The target is a putative methyltransferase from a viral metagenome.

Target sequence: MIDLSKFNYDKDGKIKLHLGCGNQDYHDKGFINVDIRPLNHVDIITDLNKDFDLPDNCVDEIVANSVLEHFPMGNLNSDTPYANSIKILKEWKRVLKDKGTITCKVPNMFALCRDYTNGKIEVIEFFRYIYGAQNYPSNVHLAGFDKIVFTMIAELVDFKHMEFMHHEKDDDMFNELTDWEMRVRFIK

Starting binder sequence: QTLEELQRELAWLYHEFKAEDMNLRFNLKNAKDDEEKSKEIEKEIKKVTKDYIKDRAEILEKMKEVLQ

A model of the two together, with the target as the first chain:
């Protein structure tokens, strides 16, 4: 089991994970940086498509900006088309304490399709959101979400609360939210 | 504004309403044991529904004008 007590970035002693951090360092915001790549600011090197080496109920908060869309959603020809997305979120829920939160930012498939049809998004930008930037081999998108899909996923994972957040109302959001992205908060 | 554009706006409005209504009803289900929270969520469901009905009526009125 990874020992989280050696990380004391949060002034109030909260344990907060910044999953899939990439080049973004959230130490100054009190977060433990987690990524598959061994970058200088990464505290925990792990593959998020696998279970954490962490006990149940040990984390107060999880932030995952542009992470969930990079993992296969599931077998879309099956009765459980979201099964892998659900599995990942159940693992994130497992390590959360009661009343712990997960905040995710992902592309909003409805907003993208709406604005593609009304001419408000350029075609290359639309493709970048749909397929990923592909500026390196693993930067591809393999799952798609809209608000209705996320609500169905929240029910299947069994979260106690969820909300979609506006950029202007959310001081604890660390990335700018575009018109074609959505931010969802789940509460255990 | 064409009839086809107004029909698309009506569909987009319904999607956003459905998304918000489903989210609120999910939270209401999970707040059954908290009477004050349940009342607050029920009030928000009514407001969202009222706002949807108003916005839908405005689009329908525009469609009537186009069809003259």

All the structures and binding effects described here are computed predictions, not measurements.

The first variant combines H15Y, N23L and D33G. The binder's H15 rests against the target's F110 and I148, N23 lies on the target's M162 and F164 and hydrogen-bonds to the M162 backbone, and D33 sits in a loop with no lasting contact. Together, the mutations are predicted to improve binding, and this becomes the working design. Y15 keeps the histidine's packing and adds hydrogen bonds to the target's D146 and the backbone of K147. L23 gives up its hydrogen bond but covers M162, E163 and F164. Tyrosine's longer reach and leucine's fit to nonpolar neighbors could both contribute.

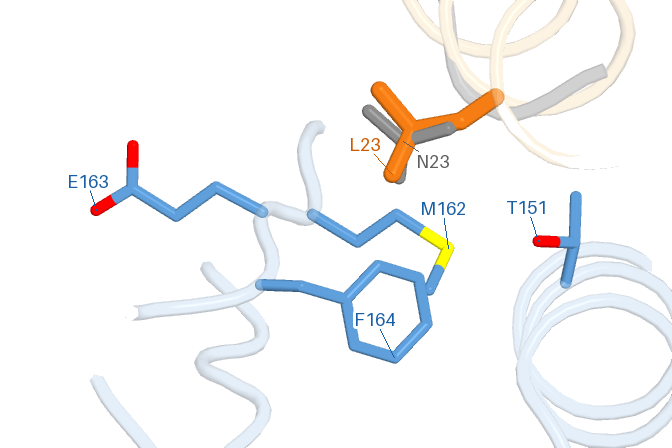
N23L beside the target's M162, E163 and F164, with the old side chain in gray, the new one in orange and target residues in blue. Each close-up shows one of several predicted models, with close polar atoms joined by dashes; only those that persist from model to model count as bonds in the text.

Next come W12V, K29R and N30D, all in the binder's first helix. W12 lies against the target's F110, R114 and N118, K29 forms a salt bridge with E155, and N30 touches K160. With these mutations, the model suggests, the binder may well hold the target less tightly, so they are dropped. R29 keeps the salt bridge and D30 still touches K160, but V12 reaches only F110 and R114, and the binder's L23 slips off E163. Trading a broad ring for a small branched side chain is a plausible cost.

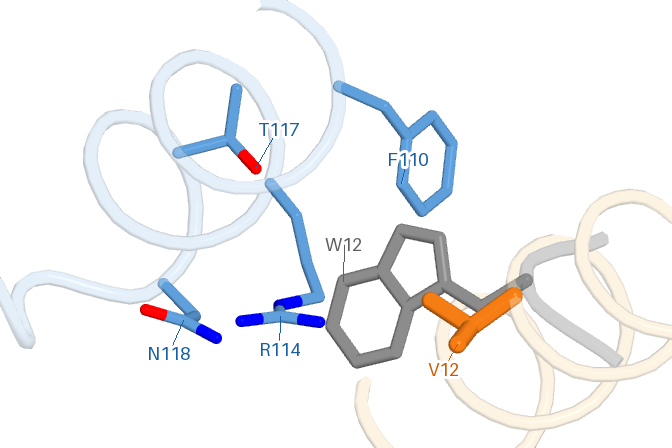
W12V with the target's F110, R114, T117 and N118.

W12M, Y15K and A19L alter the binder residues facing the target's F110 and its neighbors: W12 covers F110, R114 and N118, Y15 bonds to D146 and K147, and A19 nestles against K147 and I148. This variant performs far worse in the predictions than the working design. No reliable bound arrangement emerges, so there are no new contacts to inspect. Losing both aromatic rings could be responsible, as could crowding a leucine into an alanine's space.

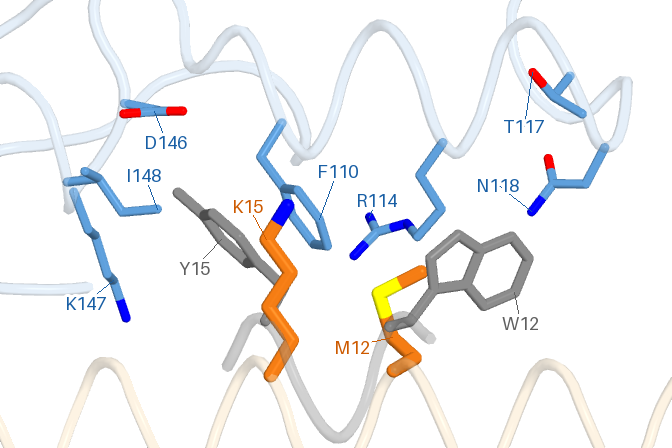
W12M and Y15K with target residues including F110, R114, D146 and I148.

Another variant pairs W12F with E16F and M22N. Besides the tryptophan over the target's F110 and R114, this replaces E16, which forms a salt bridge with K147, and M22, which lies on I148 and T151. The combination is predicted to weaken binding. F12 still meets F110 and R114, and F16 settles against F110, but the salt bridge is gone and N22 only grazes the methionine's partners. The extra ring apparently cannot make up for the lost charge pair and nonpolar packing.

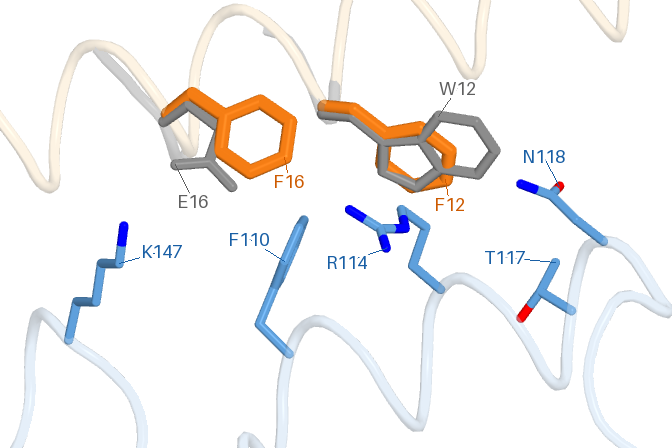
W12F and E16F with target residues including F110, R114 and K147.

F26Y and N27R act farther along the helix. The binder's F26 sits among the target's T151, A154, E155, F159, H161 and M162, while N27 hydrogen-bonds to H161 and the M162 backbone. With this pair, the binder is expected to bind much less avidly. Y26 keeps most of its neighbors and bonds to the F159 backbone, but no longer packs against F159 or M162. R27 touches H161 without either of the asparagine's hydrogen bonds. The binder's N30 picks up bonds to the target's backbone, yet these seem a poor exchange for a snug ring and a well-placed amide.

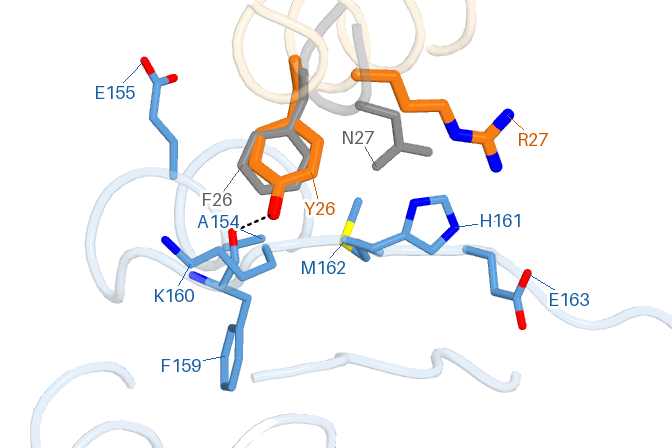
F26Y and N27R with target residues including F159, H161 and M162.

L23N and F26V restore the original asparagine in place of the leucine on the target's M162, E163 and F164, and shrink the phenylalanine lodged between T151 and M162. Against the target, this variant's computed performance falls far below the working design's. N23 regains its bond to the M162 backbone, but V26 only brushes T151 and E155. The binder's K18 also leaves I148, and N27 loses its bond to H161. Valine is probably too short to fill the phenylalanine's place.

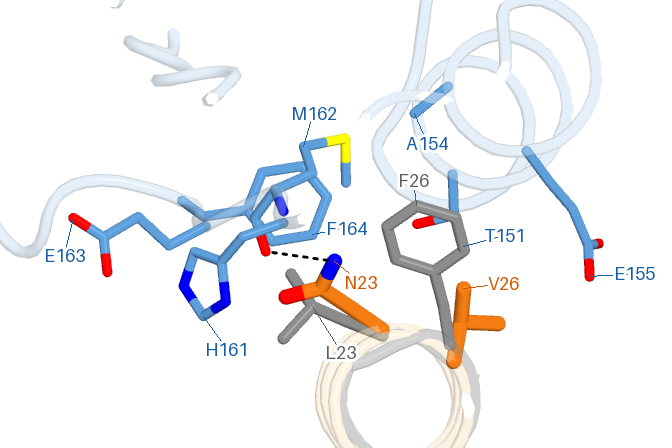
F26V and L23N with target residues including T151, E155, M162 and F164.

The next set is M22F, L23G and N30L. The binder's M22 contacts the target's I148 and T151, L23 covers M162 through F164, and N30 touches K160. These mutations sharply weaken predicted binding. F22 extends to M152, L30 stays on K160, and the binder's E20 gains a salt bridge to K147. However, G23 makes almost no contact, and the binder's F26 loses F159 and H161. Glycine removes a packing surface and tends to destabilize a helix, while the bulkier residue at 22 may shift how that helix sits.

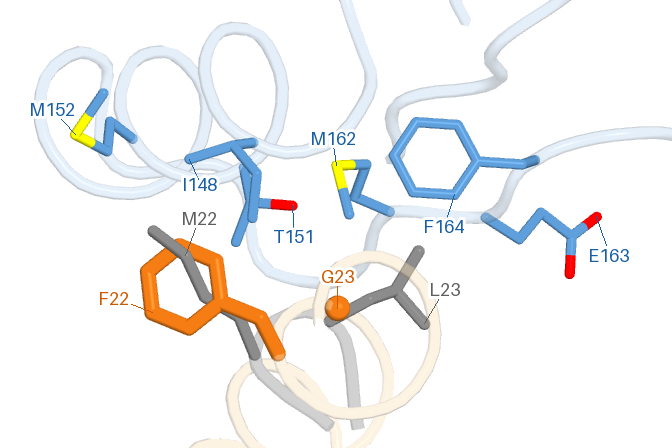
M22F and L23G with target residues including I148, M152, M162 and F164.

W12Y swaps the ring lying on the target's F110, R114 and N118, while I53E changes a residue in the binder's second helix with no steady target contact. With both, the binder is predicted to bind about as before, and the working design stays as it is. Y12 retains F110 and R114, loses N118 and adds a hydrogen bond to T117, while E53 stays out of the interface. Another large aromatic residue seems able to stand in for tryptophan here.

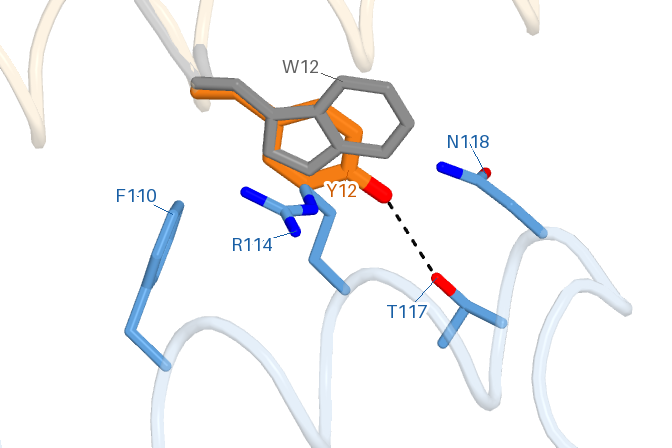
W12Y with the target's F110, R114, T117 and N118.

F26E puts a charge in place of the ring surrounded by the target's A154, E155, F159 and M162. It comes with K37H, at a second-helix residue that only skims H161. The variant fares far worse than the working design in the calculations, which find no convincing bound structure. Glutamate is the likelier culprit, since it would bury a negative charge among largely nonpolar groups and beside the target's own E155.

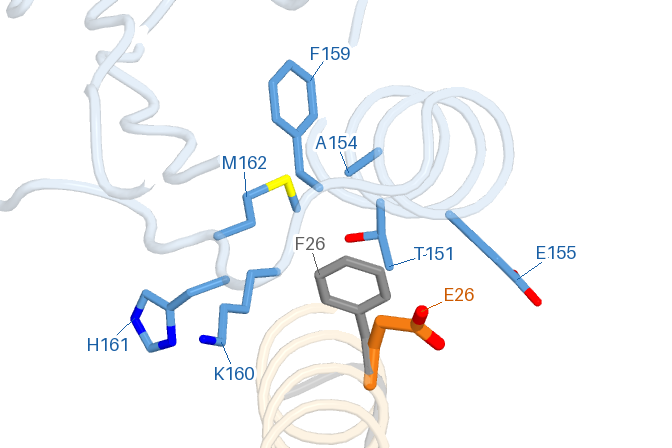
F26E with target residues including A154, E155, F159 and M162.

N30G and K50A trim two binder side chains: N30 touches the target's K160, and K50, in the second helix, has no regular partner on the target. The pair improves predicted binding and is carried into the working design. G30 hardly meets K160, which now contacts the binder's F26, while L23 loses E163 and A50 remains off the interface. Removing the side chain near the helix's end may let F26 settle against K160, although the effect cannot be separated from that of K50A.

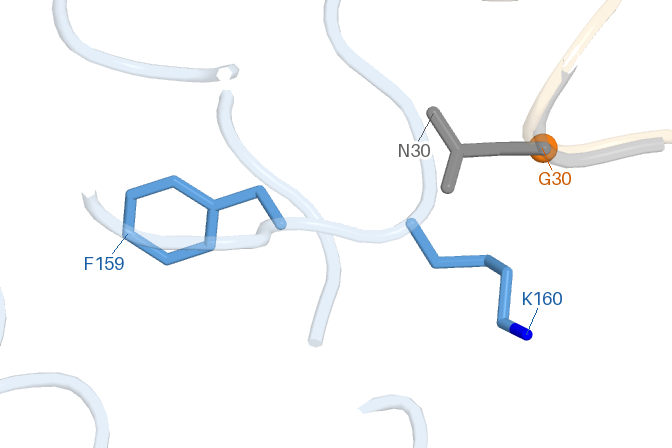
N30G with the target's F159 and K160.

F17Y, K39A and K46R all change binder residues that lack steady contact with the target. With them, the binder may well bind just as before, according to the model, and they are not kept. None of the replacements engages the target either, which fits the unchanged outcome.

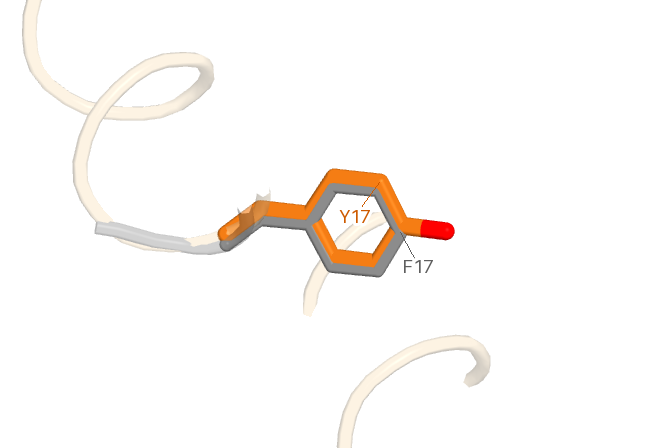
F17Y, with no target residue close enough to be drawn.

L23N returns, this time with K29I. The binder's L23 now lies on the target's M162 and F164, and K29 pairs with E155. This variant is predicted to perform worse than the working design. N23 keeps both neighbors and bonds to the M162 backbone again, whereas I29 makes no lasting contact. The lost salt bridge is a likely cost, and the asparagine's hydrogen bond is evidently not enough to offset the combined change.

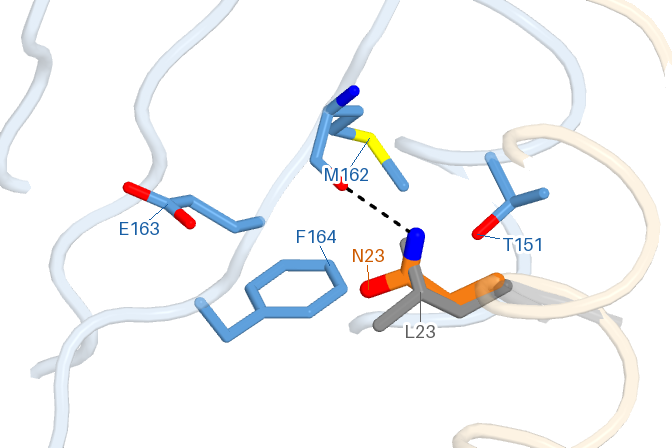
L23N with the target's T151, M162, E163 and F164.

Y14A, in the binder's first helix, arrives with E61A and L67K in the second. None of the old residues has a steady contact with the target. The mutations are predicted to strengthen binding, and all join the working design. The new residues also stay off the interface, so the contacts do not explain the gain. Alanine favors helices and lysine suits exposed positions, making an effect on the binder's own fold one possibility.

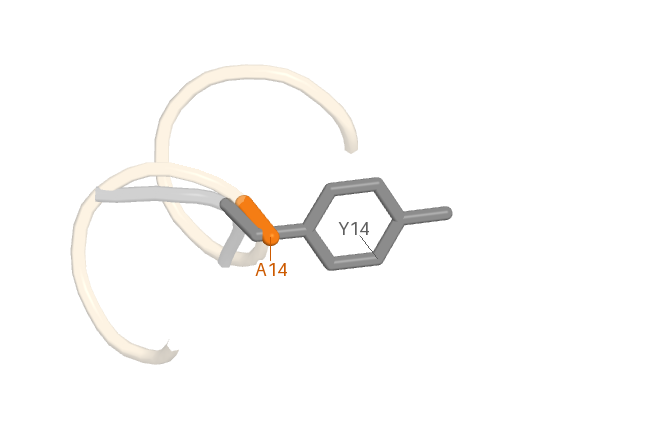
Y14A, with no target residue near enough to show.

Next are K18R, A19L and N27P. The binder's K18 leans on the target's I148, A19 fits against K147 and I148, and N27 bonds to H161 and the M162 backbone. With this set, the binder is expected to bind far less avidly, and no dependable complex is found. Proline cannot make the asparagine's hydrogen bonds and is apt to kink the helix. A19L also appeared in an earlier variant that yielded no reliable complex, hinting at limited room there, though it is never tested alone.

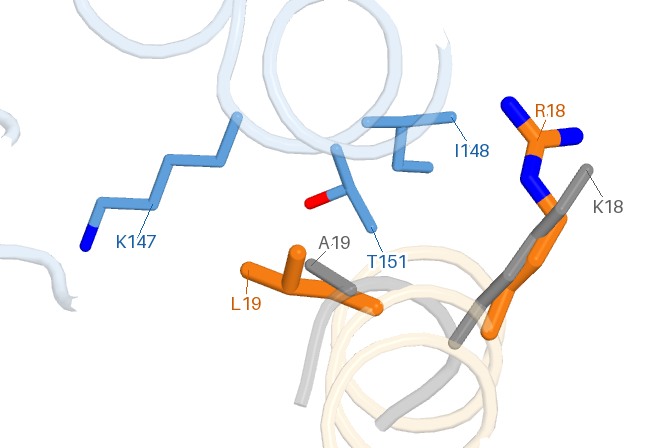
A19L and K18R with the target's K147, I148 and T151.

W12D, L23Y and N27Y replace the tryptophan on the target's F110 and R114, the leucine on M162 and F164, and the asparagine bonded to H161 and M162. In the predictions, this variant performs far worse than the working design. D12 touches only R114. Y23 keeps the leucine's partners and bonds to the M162 backbone, but Y27 rests on H161 without hydrogen bonds. The binder's E16 also loses its salt bridge to K147, and F26 loses F159, suggesting a looser fit along the helix.

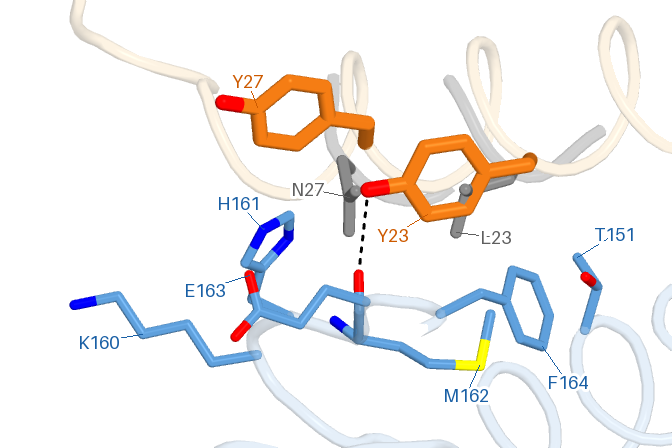
L23Y and N27Y with target residues including H161, M162 and F164.

The best design overall carries Y14A, H15Y, N23L, N30G, D33G, K50A, E61A and L67K. Its predicted binding is far better than the starting binder's, and its interface is modelled with confidence.

Final binder sequence: QTLEELQRELAWLAYEFKAEDMLLRFNLKGAKGDEEKSKEIEKEIKKVTADYIKDRAEILAKMKEVKQ

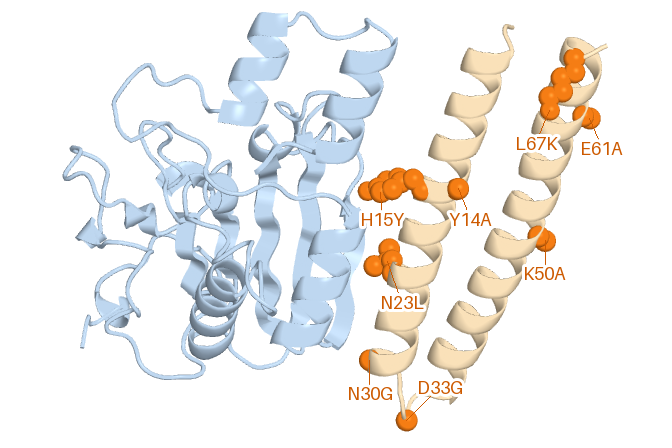
The final complex, with the target in pale blue, the binder in pale orange and side chains that differ from the start as orange spheres.

For this target, the predictions favor a single helix that carries the interface from binder position 12 to 29. At one end, they favor tryptophan or tyrosine at 12 over the target's F110 and R114, tyrosine at 15 to reach D146 and the K147 backbone, and glutamate at 16 to pair with K147. In the middle, the binder's K18, a small A19 and a nonpolar M22 gather around the target's I148, while leucine at 23 covers M162 and F164. At the other end, they favor phenylalanine at 26 between the target's helix and strand, asparagine at 27 to bond with H161 and the M162 backbone, and a positive charge at 29 for E155. Position 30 can do without a side chain.

Because the mutations come in groups, the cautions are inferences. The predictions disfavor variants that shrink position 26 or make it more polar, replace N27, enlarge A19, put a small or acidic residue at 12, remove either salt bridge, or place glycine or proline in the middle of the binding helix.